Substitutions in a minibinder directed at thymidylate kinase

The target was thymidylate kinase from Caldicellulosiruptor saccharolyticus.

Target sequence: MKGKFIVFEGNDGSGKSTQILKVEKYLKEKGYKVVTTREPGGTEVGFRIRKLLLDPAYKMDGLTEALLLAADRNEHVKNVLIPALEDGYVVVCDRYILSSIVYQGIVRGVGVENIIKLNSIFEEKIKPDLYIILTLSPEIALQRLKMAGKNDKLDTENFDFHRKVYNGFKEVSKMFKKCVNIEAEGTVEDVFEKVRKVIDDLLKKR

Starting binder sequence: MSRREVERKKRWVVELIDDALANGDALPSIQLLFRQKNPDSFLRNAADLGFFDDVAARGWRIEIRYNEDTGTYSALLVRR

Here is the predicted structure of the unmutated complex.
């Protein structure tokens, strides 16, 4: 019995992690075996790679970032994703290849085709059954953080980066199969109802 | 699984949880043990090392699942 591989993508501040938690609860209540995971950092080795990638003390070019993410992905595919899918789990993964395409391919300028080529060895082993791409305009996302007393700094460069990421996810949602873009405006429950419907439709086709 | 391996997993898991809390990161469930015919050495060593207690103190638990189709056990770190 093969599992289902569901990936959540989207810009920071879109509520991705909140939705993943609600989906996990929902699917477990419906009797599914569920594994939630993330990239980077879904394995022990991947956690060390994540710490390196996120450490502001280190600046690295976009290709170096992409290679480290591919190394993380290799550990994750081998040790988490394939085993869970082979055992019939619904796997819910926070970020996968589309994040590398957006952040490194588009925003960092490494090139979409180069990131696809770099990651092609994973596509031969497993493919997501569904990408759920949660997007929230950077203006709204930053307003929500400001209202919560977080991230009071907004300058042109930080905003430009967030806008590029948002636009990148909107672009890839149109370029790749099995993508559903959900605008994350509205309440957590409003967004969850849209997410739930998409997941229910996927799981009916088993 | 040897005591040394379980101790390494415990250190990693505690660091993972503490790091997520410090940075405001959401942490999904994490797989600790997969497709084991006999989980007993993991369970004994985890208990002896205080692994269950340390994750519980942090709002997490280790859930043991049995797969009847394969006759194997998995262990997952899940939120309480």
């Amino acid at each position: 019995m093969k599992g289902k591989f569901i990936v959540f993508e989207g810009n920071d501040g879109s509520g991705k992690s909140t939705q993943i938690l609600k989906v996990e609860k929902y699917l477990k209540e419906k009797g599914y075996k569920v594994v939630t995971t993330r990239e980077p950092g879904g394995t022990e080795v991947g956690f060390r790679i994540r710490k390196l990638l996120l450490d502001p003390a280190y600046k690295m070019d976009g290709l170096t970032e992409a290679l480290l993410l591919a190394a993380d992905r290799n550990e994750h595919v081998k040790n988490v994703l394939i085993p869970a899918l082979e055992d019939g789990y619904v796997v819910v993964c926070d970020r996968y290849i589309l994040s590398s395409i957006v952040y490194q391919g588009i925003v960092r300028g490494v090139g979409v085709e180069n990131i696809i080529k770099l990651n092609s060895i994973f596509e031969e082993k497993i493919k997501p059954d569904l990408y759920i791409i949660l997007t929230l305009s950077p203006e709204i996302a930053l307003q929500r953080l400001k209202m919560a007393g977080k991230n009071d700094k907004l300058d042109t460069e930080n905003f430009d980066f967030h806008r590029k990421v948002y636009n990148g996810f909107k672009e890839v949602s149109k370029m790749f199969k099995k993508c559903v873009n959900i605008e994350a405006e509205g309440t957590v429950e409003d967004v969850f109802e849209k997410v739930r419907k998409v997941i229910d439709d996927l799981l009916k086709k088993r | 699984m040897s005591r040394r391996e379980v101790e390494r997993k415990k250190r990693w898991v505690v660091e993972l949880i503490d790091d997520a809390l410090a940075n405001g990161d959401a942490l999904p469930s994490i797989q600790l043990l997969f497709r084991q015919k006999n989980p007993d050495s993991f369970l004994r060593n985890a208990a002896d090392l205080g692994f269950f207690d340390d994750v519980a103190a942090r709002g997490w638990r280790i859930e043991i699942r049995y797969n009847e189709d394969t006759g194997t056990y998995s262990a997952l770190l899940v939120r309480r």

All structures and binding outcomes described here were predicted by computation rather than measured.

1. The predicted effect of R8N was weaker binding than that of the starting design. Arg8, in the binder's first helix, had only grazed target Glu44, yet with asparagine there the binder could not be placed reliably. The short, neutral amide may have forfeited an attraction to the glutamate, although so faint a contact explained the result only in part. The starting design remained the incumbent.

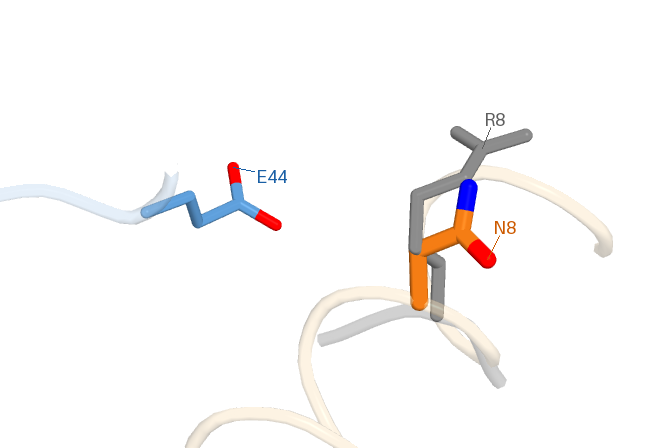
R8N beside target Glu44, with the old side chain in gray, the new one in orange and the target residue in blue. Here and below, any dashes link polar atoms that lie close in one sampled model; the discussion ignores those that don't recur across predictions.

2. After F34Y/T70N, the predicted affinity was about the same. In the binder's first strand, Phe34 had rested against target Pro83 and Ala84, whereas Tyr34 met only the proline. Binder loop residue Thr70 had brushed target Asp87, and Asn70 found no lasting partner. Elsewhere, hydrogen bonds were both gained and lost, perhaps in rough balance, and the incumbent was kept.

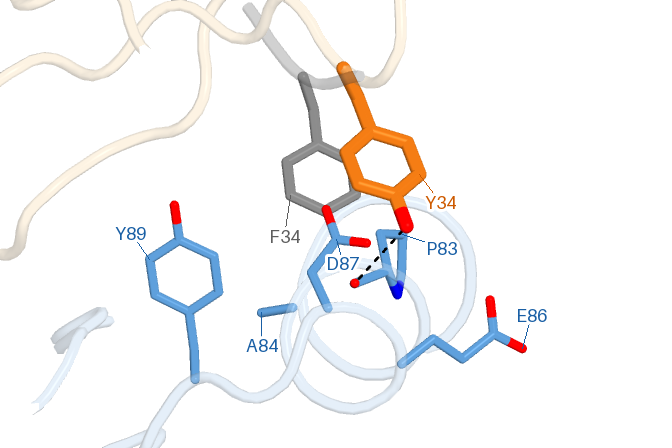
F34Y with target Pro83, Ala84, Glu86, Asp87 and Tyr89.

3. Candidate W12R gave a predicted loss of affinity. Trp12, in the binder's first helix, had covered target Thr43, Glu44 and Phe47, and its replacement left no dependable model of the complex. Arginine could in principle pair with the glutamate, but this patch appeared to need a broad aromatic surface more than a complementary charge. The substitution was discarded.

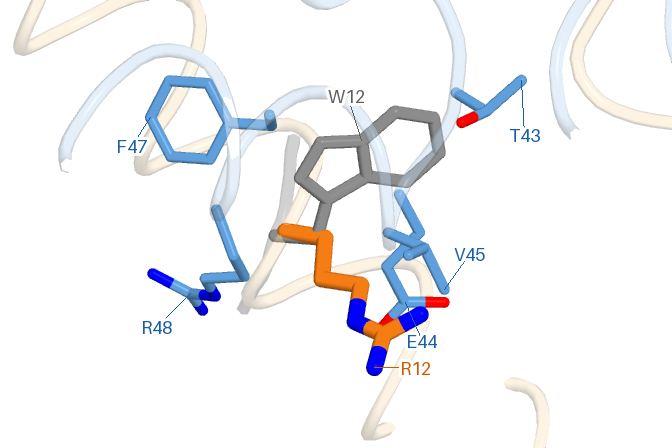
W12R laid onto the earlier design's pose, near target Thr43, Glu44 and Phe47.

4. Swapping in E15Q/N23Q/F34Q was predicted to leave a weaker binder. In the binder's first helix, Glu15 had lain against target Phe47 and formed a salt bridge with target Arg48, while Asn23 had no persistent contact. Binder Phe34 had supplied nonpolar packing against target Pro83 and Ala84. The candidate's placement was uncertain, and although removal of either the charge or the ring was a plausible cause, their effects could not be separated. None of the substitutions was retained.

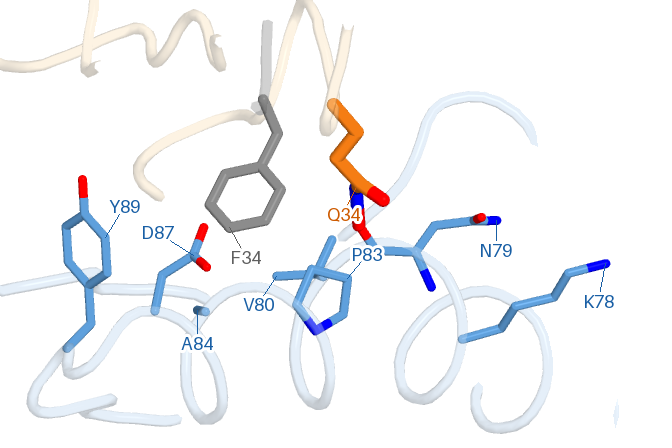
F34Q among target residues including Val80, Pro83, Ala84 and Tyr89.

5. The R35A candidate showed poorer predicted binding. From the binder's first strand, Arg35 had formed salt bridges with target Glu86 and Asp87, leaned on target Pro83 and hydrogen-bonded to that proline's backbone. Alanine has neither the reach nor the charge for this role, and no convincing bound arrangement emerged. This acidic stretch of target helix therefore seemed to favor a long, basic side chain, and Arg35 stayed.

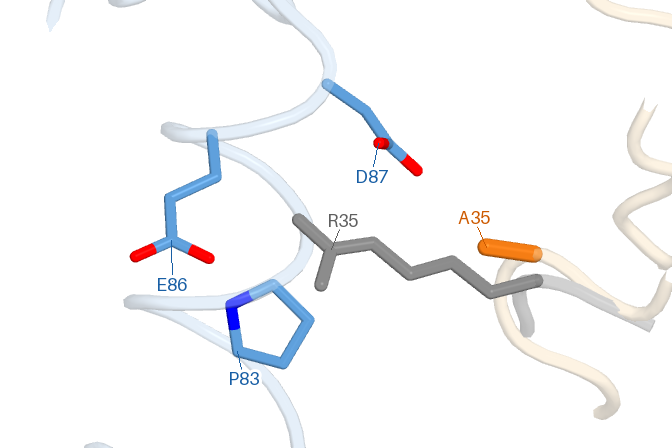
R35A opposite target Pro83, Glu86 and Asp87.

6. The predicted effect of N67R was that binding became neither stronger nor weaker. Asn67, in the binder's second strand, had made only marginal contact with target Lys33 and Asp87. Arg67 formed a salt bridge with that aspartate, and the binder shifted, pairing its Arg79 with target Glu24 but lifting its Pro28 off target Thr36. Surface ion pairs must compete with water, which may be why the new ones brought no net benefit. The incumbent was unchanged.

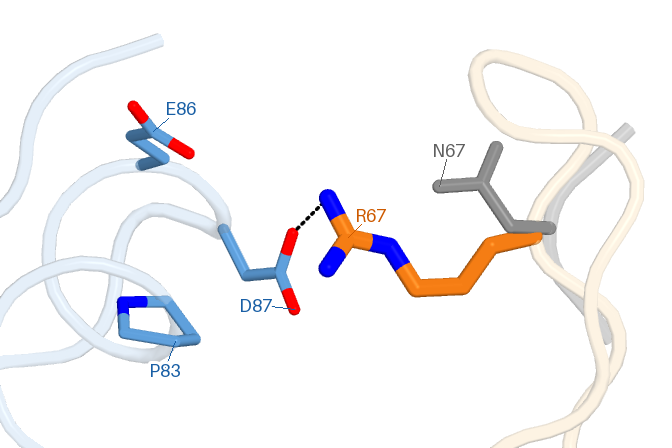
N67R with target Pro83, Glu86 and Asp87, the old binder laid onto the new pose.

7. After N67Y, the computed affinity for the target was higher. Where asparagine had scarcely reached the surface, binder Tyr67 settled against target Lys33, Asp87 and Tyr89 and hydrogen-bonded to the last of these. Binder Ile30 also gained packing against target Glu24, Lys28 and Val35, although some contacts lapsed, including the salt bridge from binder Asp25 to target Arg50. A ring bearing a hydroxyl apparently served this partly polar, partly aromatic site better than arginine's charge had. This candidate became the incumbent.

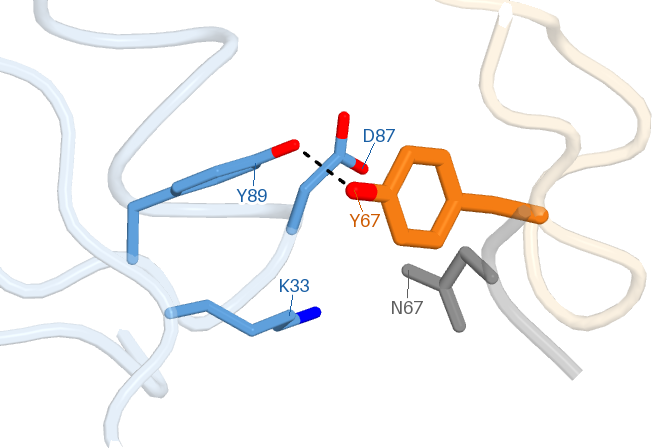
N67Y beside target Lys33, Asp87 and Tyr89.

8. Candidate G24P/R79T gave a large predicted loss of affinity. Binder Gly24, in the loop after the first helix, had only skimmed target Lys150, as binder Arg79 in the third strand had skimmed target Leu21. These slight contacts did not explain why the candidate lacked a reliable binding position. Proline may have excluded a loop conformation open to glycine, but G24P was not tested alone. Both substitutions were dropped.

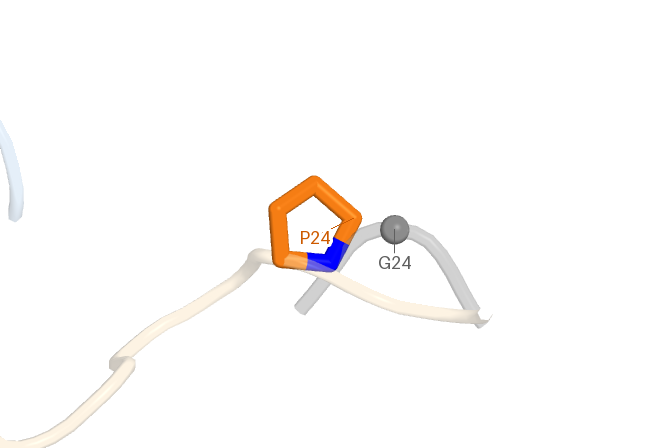
G24P laid onto the earlier design's pose, with no target residue near enough to be drawn.

9. Swapping in R8N/I30H was expected to make the design a weaker binder. In the incumbent, binder Arg8 formed a salt bridge with target Glu44, which Asn8 hardly reached. In the binder's first strand, His30 kept the main-chain hydrogen bond with target Thr36 and made side-chain hydrogen bonds to target Glu24 and Lys28, but lost isoleucine's packing against target Glu24 and Val35. Because R8N had already been unfavorable alone, the histidine's share was uncertain. The incumbent stood.

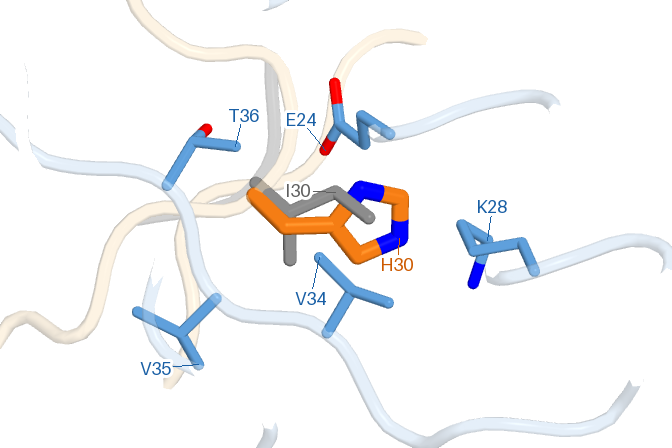
I30H with target Glu24, Lys28, Val34, Val35 and Thr36.

10. The L16M/Q31M candidate showed far better predicted binding. In the binder's first helix, Met16 lay against target Phe47, as leucine had. In its first strand, Gln31 had made only glancing contact with target Thr36, whereas Met31 fitted against target Gly42. Glycine leaves the backbone accessible, and a flexible, nonpolar methionine can lie closely along such a surface. A better fit at either position could have contributed, though the modest change in contacts did not fully explain so large a gain. Both substitutions joined Tyr67 in the new incumbent.

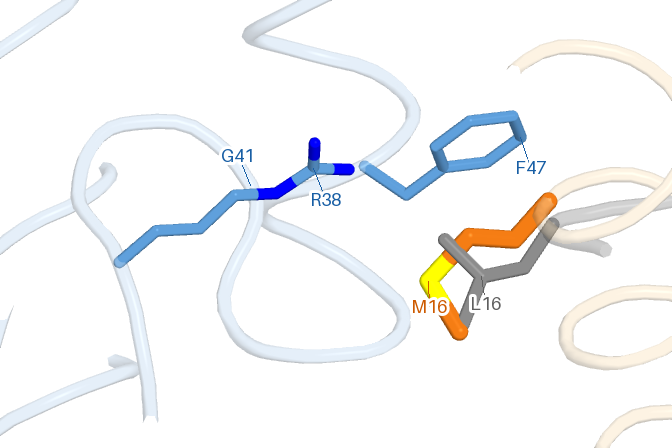
L16M near target Arg38, Gly41 and Phe47.

11. The predicted effect of W12F/M16R/I30S was much weaker binding. Binder Phe12 retained the tryptophan's partners, and binder Arg16 still met target Phe47 but brought a positive charge close to target Arg38. Binder Ser30 preserved the main-chain bond with target Thr36 while giving up the packing against target Glu24, Lys28 and Val35, and binder Pro28 came away from target Thr37 and Arg38. Repulsion and lost nonpolar contact probably outweighed the polar contacts gained elsewhere, and the candidate was set aside.

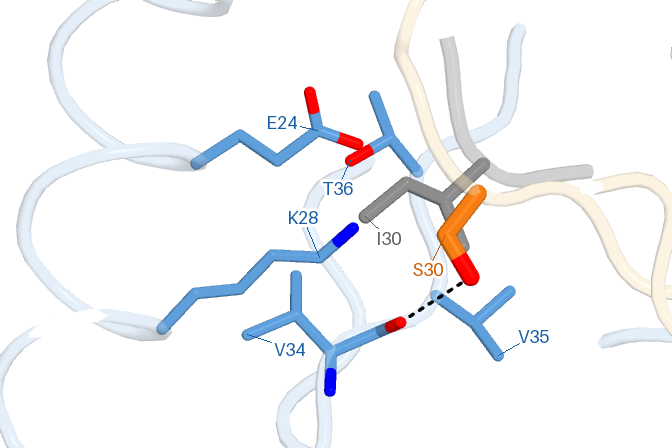
I30S with target Glu24, Lys28, Val34, Val35 and Thr36.

12. After E15H/I30Y/R35K, the modelled affinity was far lower. Binder His15 stayed on target Phe47 but lacked the glutamate's salt bridges to target Arg48 and Lys51. The binder shifted, and its Tyr30 lay against target Val35, Ala84 and Tyr89, while the main-chain bond with target Thr36 passed to binder Ser29. Despite conserving the charge, binder Lys35 held none of the arginine's contacts. The bulky ring may have displaced the strand, but no single substitution could be blamed, and none was carried forward.

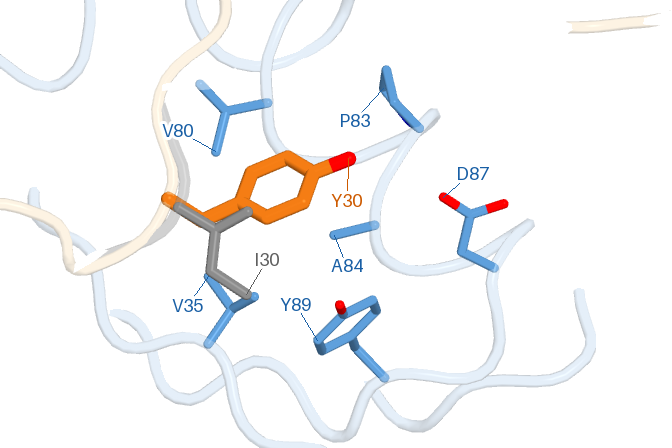
I30Y near target Val35, Ala84 and Tyr89, the old binder laid onto the new pose.

13. Candidate R8F/D25E/L32Q gave a large predicted loss of affinity. Binder Phe8 lost the salt bridge with target Glu44, while Glu25 in the binder's loop gained bridges to target Arg38 and Arg50. In the binder's first strand, Leu32 had rested on target Val80, whereas Gln32 hydrogen-bonded to target Asn79. The binder moved, separating its Trp12 from target Thr43 and its Glu15 from target Phe47 and Arg48. The new polar contacts seemed a poor exchange for the disturbed helix and the leucine's packing, and the incumbent was retained.

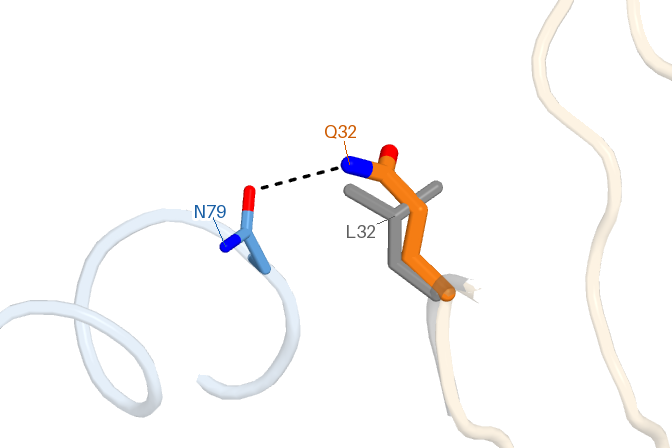
L32Q beside target Asn79, the old binder laid onto the new pose.

14. Swapping in S41A/Y67N/S74N was predicted to leave a stronger binder. Position 41, in the binder's second helix, had no stable target contact before or after. Binder Asn67 gave up the tyrosine's hold on target Tyr89, but hydrogen-bonded to target Lys33 and stayed against target Asp87. In the binder's third strand, Asn74 kept serine's hydrogen bond to that aspartate and added both packing and a hydrogen bond with target Tyr89. It may thus have taken over the role of binder Tyr67, which would explain why undoing an earlier gain was tolerated, although no substitution was isolated. All three passed into the new incumbent.

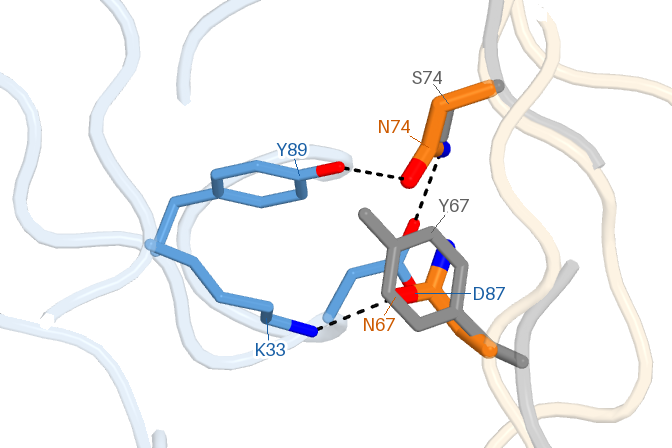
Y67N/S74N with target Lys33, Asp87 and Tyr89.

15. The D19L/L32W candidate showed essentially unchanged predicted binding. In the binder's first helix, Leu19 stayed on target Phe47 but exchanged the aspartate's salt bridge with target Lys51 for packing. Binder Trp32 extended beyond the leucine's partners, target Val35 and Val80, to target Pro83, Ala84, Asp87 and Tyr89, and hydrogen-bonded to the backbone of target Asn79. However, binder Met31 left target Gly42, binder Ile30 left target Val34, and binder Thr70 lost its hydrogen bond to target Asp87. The gains and losses may have cancelled, and neither substitution was adopted.

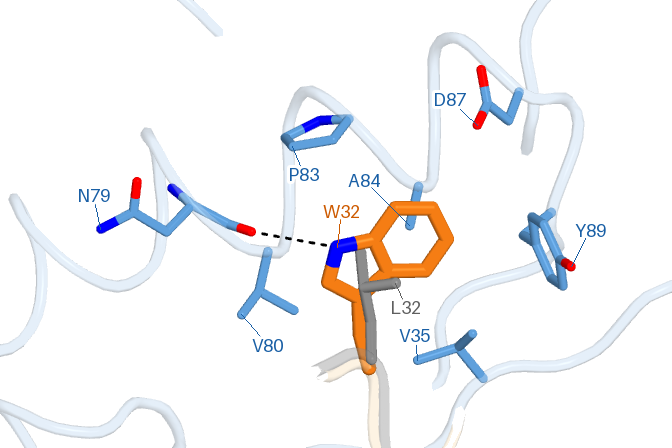
L32W among target Val35, Asn79, Val80, Pro83, Ala84, Asp87 and Tyr89.

The best design overall was candidate 14, which differed from the start by L16M/Q31M/S41A/S74N, position 67 having returned to asparagine. It was predicted to bind far better than the starting design, and its interface was modelled with confidence.

Final binder sequence: MSRREVERKKRWVVEMIDDALANGDALPSIMLLFRQKNPDAFLRNAADLGFFDDVAARGWRIEIRYNEDTGTYNALLVRR

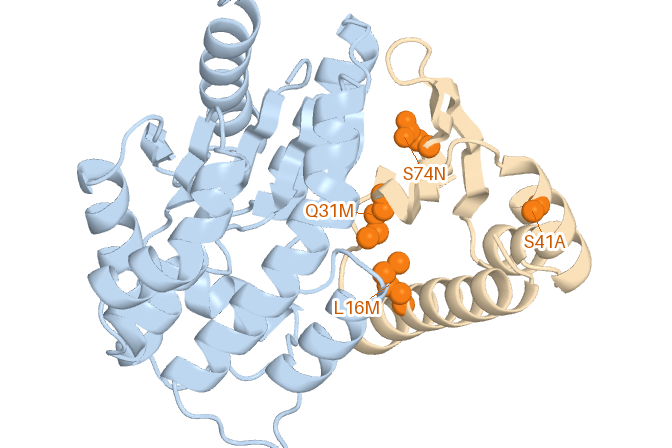
The whole final complex, with the target in pale blue, the binder in pale orange and the side chains that differ from the start as orange spheres.

Taken together, the predictions favored a binder helix that covered target Phe47 and matched the surrounding charges. On the binder, this meant an aromatic residue at position 12, a nonpolar one such as methionine at 16, arginine at 8 facing target Glu44, and glutamate at 15 facing target Arg48 and Lys51. Along the binder's first strand, they favored nonpolar side chains: Ile30 against target Val35, with its main chain bonded to target Thr36, Met31 over target Gly42, and leucine or possibly tryptophan at 32 against target Val80. Farther along, they favored binder Arg35 for target Glu86 and Asp87, and a side chain able both to pack against and to hydrogen-bond with target Tyr89, supplied by binder Tyr67 or Asn74.

The clearest substitutions to avoid were R8N, W12R and R35A, each of which lowered predicted affinity on its own. Evidence from combined substitutions, and hence less certain, also weighed against proline at binder position 24, loss of the acid at 15, a positive charge at 16 near target Arg38, and polar replacements at binder positions 30 and 32. Added salt bridges or a larger side chain did not reliably improve predicted binding when existing packing was lost in exchange.